# Editing a minibinder against a Herbaspirillum nickel-binding protein

The starting design was an 85-residue minibinder that laid two helices against its target, a nickel-binding periplasmic protein from Herbaspirillum.

Target sequence: MKISRRSVLGSLLLSAVFGPGLAMADTPVQKQTDTLIYLHAVEPASLFQWWTQATYPKREILDSLVYLDENSKLHPWLAKSWSQKGTVWTFKLRDDVTFIDGSRLDAATVAKNFDFWKKLTTSVPDSYFKDAKVVDQYTVEFHTTHPQPYLADMLSSALFGINSGPSLDRDLKELGEKPIGSGPFYLKEWKHGEEIVFERNDN

Starting design: SDDLLDEIYYGIPKELMKLMNHIMRRMLEDKNYNEEPIKEMKELIKLIEEVIEKIDPKNEEIRETLEQMKETVKQTKEVLKQMEQ

Co-folded model of the target and the binder:
Amino acid sequence: MKISRRSVLGSLLLSAVFGPGLAMADTPVQKQTDTLIYLHAVEPASLFQWWTQATYPKREILDSLVYLDENSKLHPWLAKSWSQKGTVWTFKLRDDVTFIDGSRLDAATVAKNFDFWKKLTTSVPDSYFKDAKVVDQYTVEFHTTHPQPYLADMLSSALFGINSGPSLDRDLKELGEKPIGSGPFYLKEWKHGEEIVFERNDN
Amino acid sequence: SDDLLDEIYYGIPKELMKLMNHIMRRMLEDKNYNEEPIKEMKELIKLIEEVIEKIDPKNEEIRETLEQMKETVKQTKEVLKQMEQ
């Protein structure tokens, strides 16, 4: 049973290679902790948050107000807490978040993102996003035309990732070339037709 | 520019479909068949349908994907109608 014994020995060697010390001797190519390389198999037309969900890890660049886990439960992310009273959703923001461009997360930044989303498409109805109101530096309200019990769930989508305030002064093409968020990685370089390089955000 | 803009709009209904499925799941698990969540879901479905209708399919693959989205929306509307009963 030559083949069976060779296969068993091959499996044992593979198991030994999985050990910490032996894995270093025959380490497969891995992405470094400081760098994430998006390999060019299907290059996105834009890194804008509405397009790029299927083709790059937008969650690594942009954070949302709330996080939705695999059990359909909402958790704090950029917002520490939230509540609904009728047609008013109130979000209390973290005060310790900085975007890669040095600007800070605050209520004005969130309201600016909301206004940006509404300007990009006429398909976003006032029933979800009537307006956004800055209450204080770290408190923002989203207003709806009638109660929307799942608005926080909607805001957990990558569709509503938060861009830095200054980045939203650029046009859509420029924003899609270099999104600026608060996530664990940022766009270092986009070599069109080759690769997209992301680097760890040390903040 | 026209092709780039159409590709950006393609991502919108995909994300909205994920939200539709998530909220429907929550409504069913929580047995939340009240008037407000049902109205919210109907509005989300209408938004998805309106966005899909604005997309000019550039090739057969995109057209087929949009048709699959329309079929999923139709099935979701049927479930929602049963929840109202």

The first helix ran from the target's Trp50 and Trp51, past Leu159 and Ser157, to Asp153 and Tyr150. The second lay along the target loops spanning Ser123 to Tyr128 and His146 to Tyr150. Each mutant was made from, and compared with, the best design so far, called the parent sequence. Nothing was made or tested in a laboratory; all structures and binding effects are predictions.

## 1. His22Val + Glu43Phe

The binder's His22 packed against the target's Leu68, Ser72 and Asp153, hydrogen-bonding to the last. Its Glu43 hydrogen-bonded to target His146 and Gln148.

Predicted binding after these edits was about the same, and the parent sequence stayed. The binder adopted a different pose, with Val22 touching only target Ser72 and Phe43 lying against target Ser123, Val124, Pro125, Tyr128 and Met154. New aromatic packing may have offset the lost hydrogen bonds.

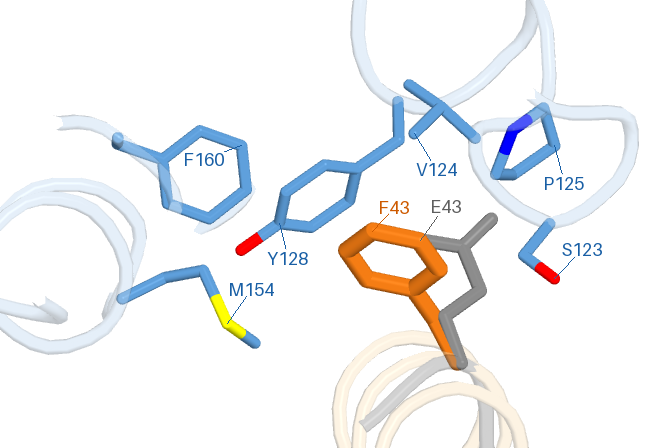
Glu43Phe near target Pro125, Tyr128 and Met154, with the old side chain overlaid in gray, the new one in orange and target residues in blue. These views use one predicted model apiece and draw its polar contacts as dashes; some don't hold up in repeat predictions, and the text doesn't count them.

## 2. Glu36Arg

Glu36, in the binder's second helix, rested on the target's Pro147 and Pro149.

The Glu36Arg mutant was dropped, as it was predicted to bind far worse. It could not be placed reliably on the target. Arginine both lengthened the side chain and reversed its charge, and either change might have been unwelcome beside these prolines.

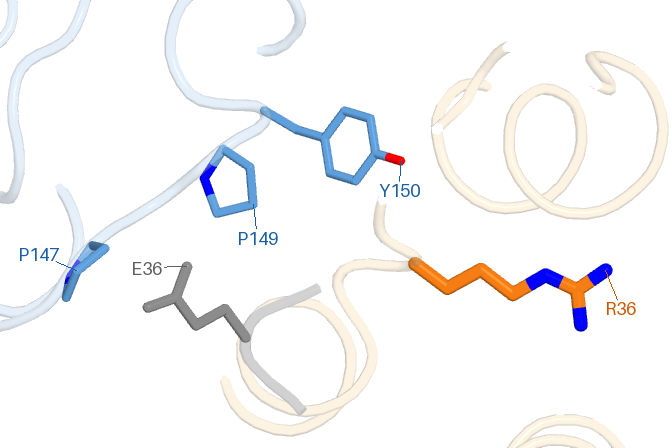
Glu36Arg overlaid on the parent's pose, beside target Pro147, Pro149 and Tyr150.

## 3. Leu47Met

Farther along that helix, Leu47 packed against the target's Ser123, Pro125 and Tyr128.

Leu47Met roughly matched the parent sequence in predicted binding and was not kept. In a shifted pose, methionine retained those partners and added target Val124. Binder Glu40 gained packing on target Tyr128, while Glu43 lost its packing on target His146. One flexible, nonpolar side chain apparently served as well as another.

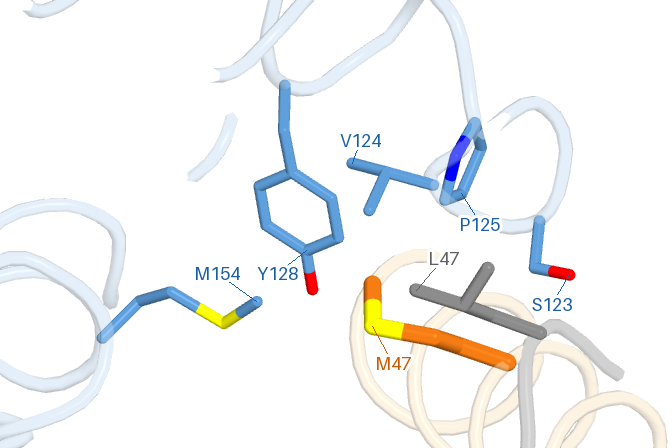
Leu47Met with target Ser123, Val124, Pro125 and Tyr128.

## 4. Met27Val

Met27, in the binder's first helix, lay against the target's Tyr150.

This mutant was predicted to be a much weaker binder than the parent sequence and was discarded. No dependable pose emerged. Valine is shorter than methionine and less suited to helices, so it may have failed to reach the ring or unsettled the fold.

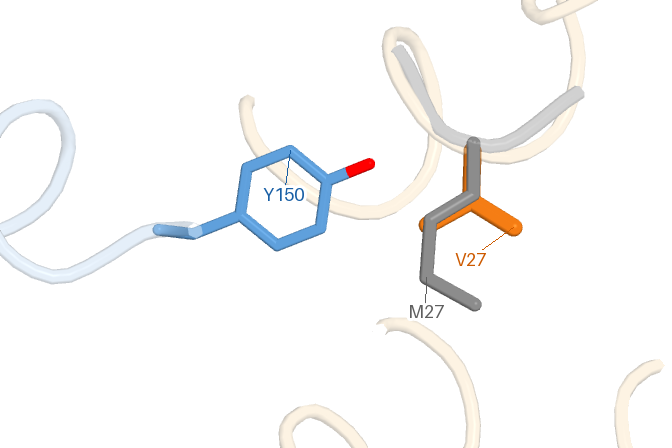
Met27Val overlaid on the parent's pose, beside target Tyr150.

## 5. Asn32Glu

Asn32, in the loop between those binder helices, hydrogen-bonded to the target's Tyr150.

Asn32Glu brought no appreciable change in predicted affinity and was set aside. Glutamate only grazed the tyrosine, while binder Glu43 picked up packing on target Tyr128. The loop's hydrogen bond was probably dispensable.

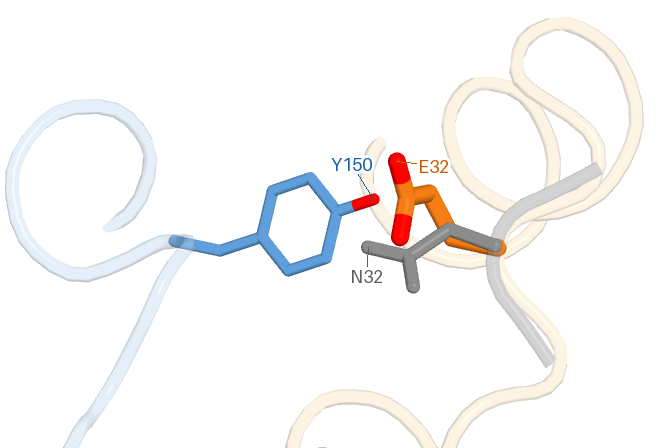
Asn32Glu beside target Tyr150, with the old binder overlaid on the new pose.

## 6. His22Asn

This edit replaced the binder histidine that met the target's Leu68, Ser72 and Asp153.

Predicted binding after His22Asn was weaker, and the parent sequence stood. The mutant's placement was uncertain. Asparagine can hydrogen-bond but lacks the ring's packing surface, which may have mattered in this pose. Valine had been tolerated here, but only alongside Glu43Phe and in another pose.

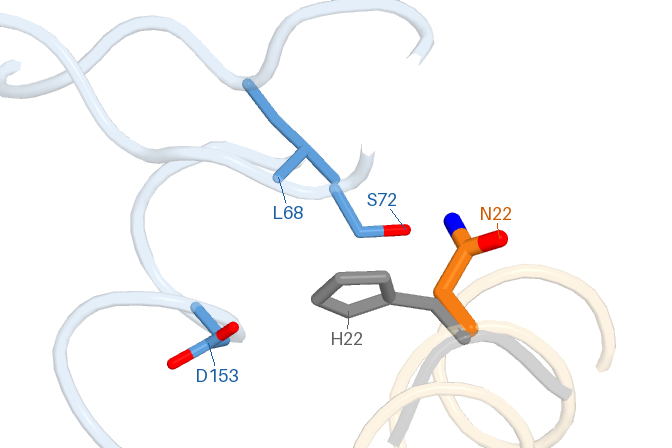
His22Asn overlaid on the parent's pose, near target Leu68, Ser72 and Asp153.

## 7. Glu43Val

The binder's Glu43 packed on the target's His146 and hydrogen-bonded to both it and Gln148.

The Glu43Val mutant was expected to bind worse and was dropped. Valine touched only target Tyr128. It seemingly gave up the hydrogen bonds with little in return, having none of the reach that phenylalanine had shown.

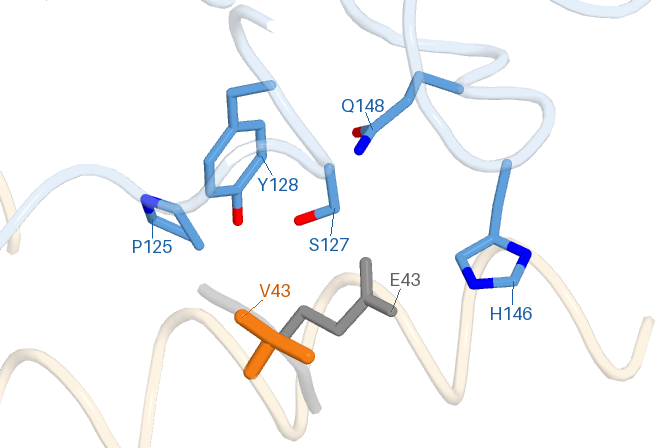
Glu43Val among target Ser127, Tyr128, His146 and Gln148.

## 8. Glu36Asp + Pro37Ala

Early in the binder's second helix, Glu36 lay on the target's Pro147 and Pro149, and Pro37 on its Pro149 and Tyr150.

This pair far outperformed the parent sequence in predicted binding and became the new parent. Asp36 kept both target prolines, whereas Ala37 touched only Tyr150. Binder His22 gained a hydrogen bond to target Ser72, and Asn32 lost its bond to Tyr150. A shorter acid and the removal of a rigid proline may have let the helix seat better, but neither edit can be credited alone.

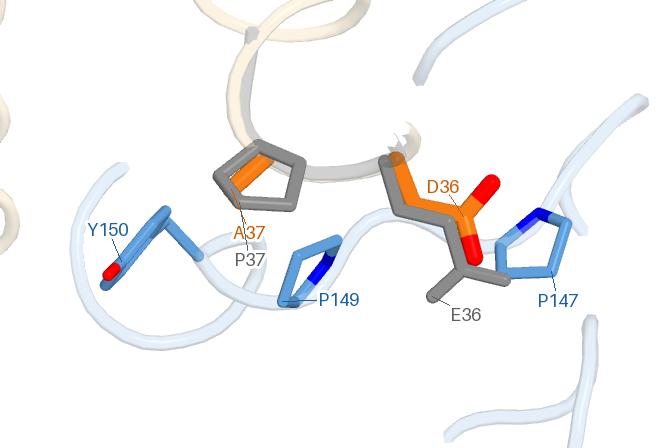
Glu36Asp + Pro37Ala against target Pro147, Pro149 and Tyr150.

## 9. Glu15Tyr + Arg26Tyr

In the binder's first helix, Glu15 packed on the target's Leu159. Arg26 lay against target Tyr150 and Asp153, forming a salt bridge with the aspartate.

This mutant was predicted to be a far weaker binder than its parent and was abandoned. It had no trustworthy pose. Losing the salt bridge was a plausible cause, although either bulky ring could also have crowded the interface.

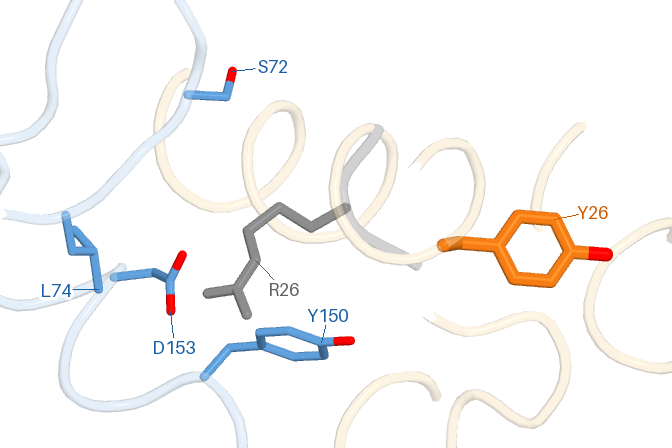
Arg26Tyr overlaid on the parent's pose, near target Tyr150 and Asp153.

## 10. Asp36Val

The binder's Asp36 sat against the target's Pro147 and Pro149.

Asp36Val brought a loss in predicted affinity, so aspartate stayed. Valine still touched both prolines, but binder Ala37 lost contact with target Tyr150, and Leu44 with target Met154. Touching the prolines was evidently not enough. An acid may have positioned the helix better, which would also fit the result with arginine.

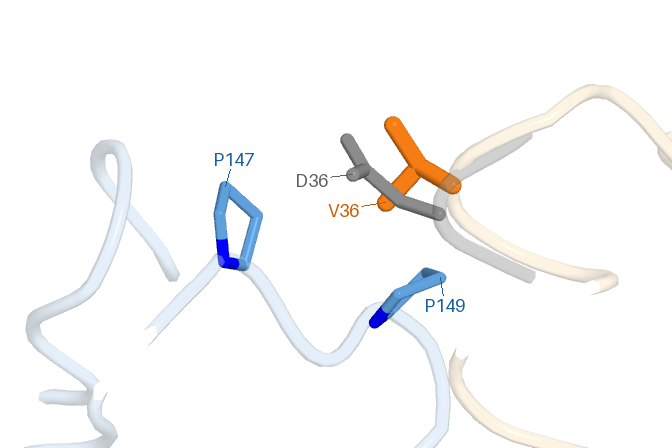
Asp36Val beside target Pro147 and Pro149.

## 11. Ile23Pro + Lys39Arg

The binder's Ile23 packed against the target's Tyr150, Asp153 and Met154, and its Lys39 against target His146.

Predicted binding after these edits was much weaker, and neither was retained. The complex could not be modelled with confidence. Proline within a helix breaks backbone hydrogen bonding, making it a likelier cause than the conservative change to arginine, though the two were not separated.

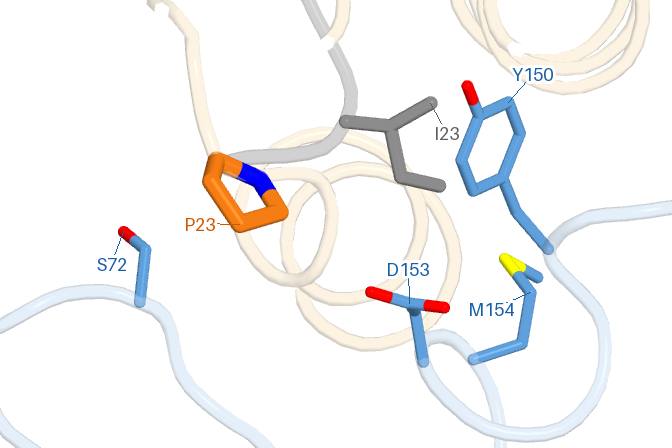
Ile23Pro overlaid on the parent's pose, near target Tyr150, Asp153 and Met154.

## 12. Glu43Asn + Leu47Asn

In this parent, Glu43 hydrogen-bonded to the target's Ser127, His146 and Gln148 and packed on its Tyr128 and His146. Leu47 rested on target Ser123 and Pro125.

The mutant offered neither gain nor loss in predicted binding and was not adopted. Asn43 kept only target Tyr128, while Asn47 packed on Pro125 and Tyr128 and hydrogen-bonded to the backbone of Ser123. Binder Asn32 regained its bond to target Tyr150, but Ile8, His22 and Arg26 lost some contacts. The new hydrogen bonds may have balanced the losses.

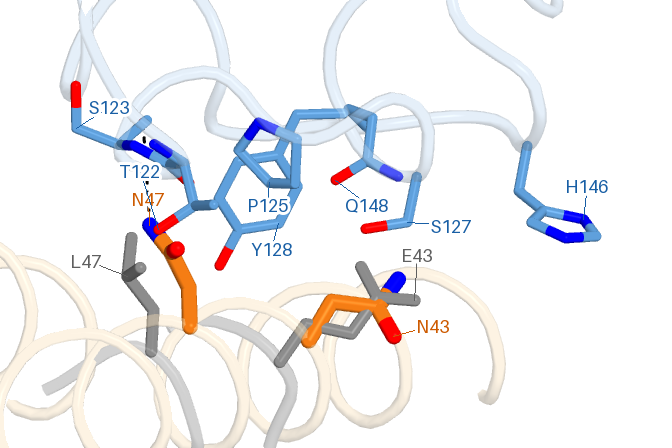
Glu43Asn + Leu47Asn near target Ser123, Pro125, Tyr128 and His146.

## 13. Ile8Arg

Ile8, early in the binder's first helix, packed on the target's Trp50 and Trp51.

Ile8Arg was about level with the parent sequence in predicted binding and was left behind. Arginine kept only Trp51, perhaps because its long chain and flat, charged tip can also lie against an aromatic ring. Binder Met24 reached target Leu13 and Asn32 bonded to target Tyr150, while His22, Arg26 and Ala37 lost some contacts.

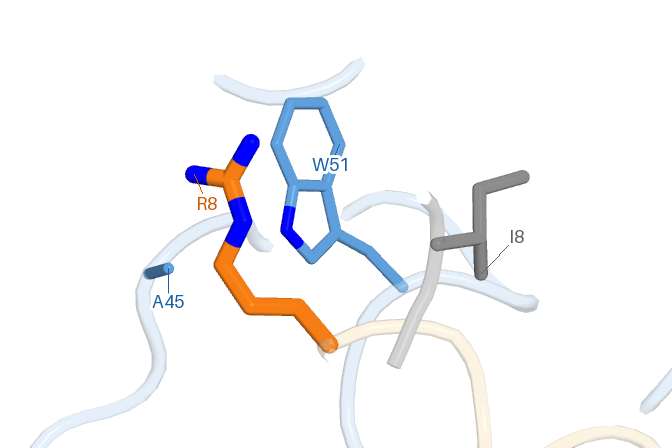
Ile8Arg near target Ala45 and Trp51, with the old binder overlaid on the new pose.

## 14. Leu47Arg

The binder's Leu47 lay against the target's Ser123 and Pro125.

This mutant was predicted to be much the weaker binder, and leucine stayed. No convincing pose was found. Since methionine had been tolerated, as had asparagine in a paired edit, the difficulty was probably arginine's charge or size rather than polarity itself.

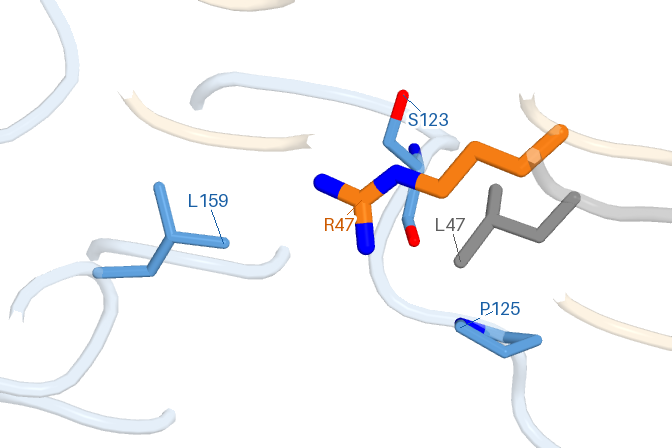
Leu47Arg overlaid on the parent's pose, near target Ser123, Pro125 and Leu159.

## 15. Pro13Ala

Pro13 sat within the binder's first helix and made no steady contact with the target.

Pro13Ala brought a gain in predicted affinity, and the mutant became the parent sequence. Alanine made no steady contact either, but the pose shifted: binder Leu4 reached target Trp51, and His22 lost its bond to target Ser72. The benefit was presumably indirect, with alanine allowing a more regular helix.

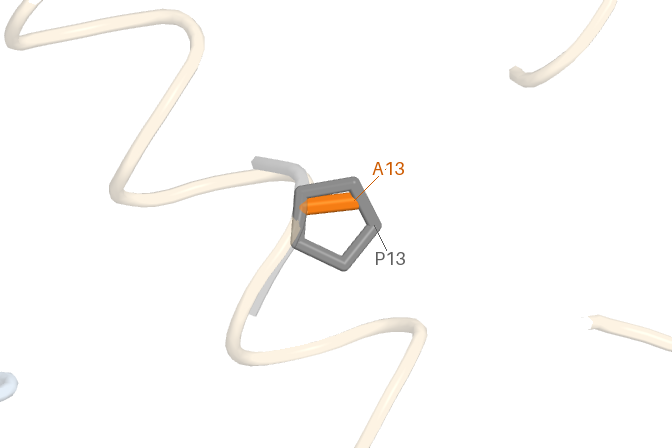
Pro13Ala with the old binder overlaid on the new pose and no target residue close enough to be drawn.

## 16. Leu5Met

Leu5, near the binder's amino terminus, had no persistent partner on the target.

Predicted binding after Leu5Met was essentially unchanged, and the parent sequence was kept. The pose shifted, but methionine merely brushed target Leu120, probably too lightly to matter.

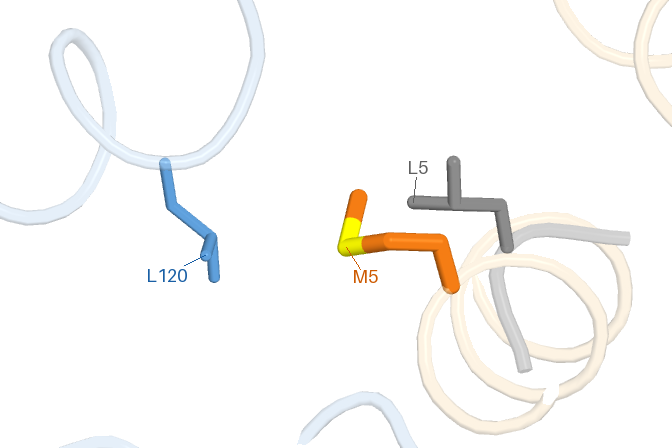
Leu5Met near target Leu120.

## The final design

The best design carried Pro13Ala + Glu36Asp + Pro37Ala. It was predicted to bind far better than the starting design, with a confidently modelled interface.

Final sequence: SDDLLDEIYYGIAKELMKLMNHIMRRMLEDKNYNEDAIKEMKELIKLIEEVIEKIDPKNEEIRETLEQMKETVKQTKEVLKQMEQ

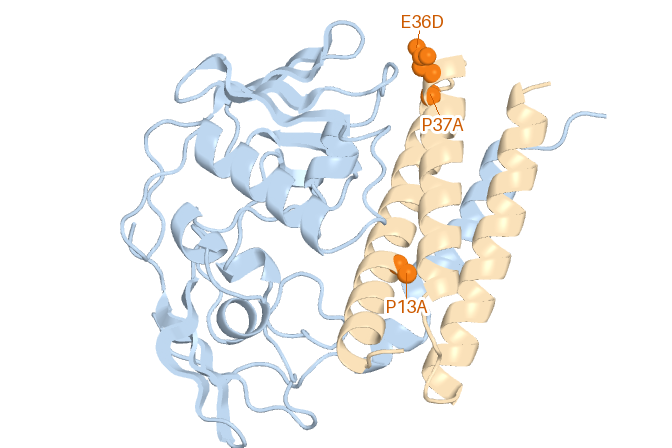
The whole final complex, with the target in pale blue, the binder in pale orange and the side chains that differ from the start as orange spheres.

## What this target wants from a binder

The predictions favored two helices uninterrupted by proline, gathered around the target's Tyr150 and Asp153. On the first helix, that meant histidine at binder position 22 and arginine at 26 facing Asp153, with isoleucine at 23 and methionine at 27 against Tyr150. Nonpolar side chains at 4, 8, 12, 16 and 19 covered the target's Trp50, Trp51, Leu159 and Met154, although position 8 tolerated arginine.

On the second helix, the predictions favored aspartate at 36 paired with alanine at 37, beside target Pro147, Pro149 and Tyr150. Binder Glu40, never edited, hydrogen-bonded to the target backbone at Tyr150 and Leu151. Glutamate at 43 suited target Ser127, His146 and Gln148, though paired edits could replace it, and position 47 took a moderately sized, uncharged side chain against target Pro125.

The predictions disfavored arginine at 36 or 47, valine at 27, 36 or 43, and asparagine at 22, as well as the pairs Glu15Tyr + Arg26Tyr and Ile23Pro + Lys39Arg. Both predicted gains came from mutants that replaced a helical proline with alanine, suggesting that helix shape deserves as much attention as the side chains touching the target.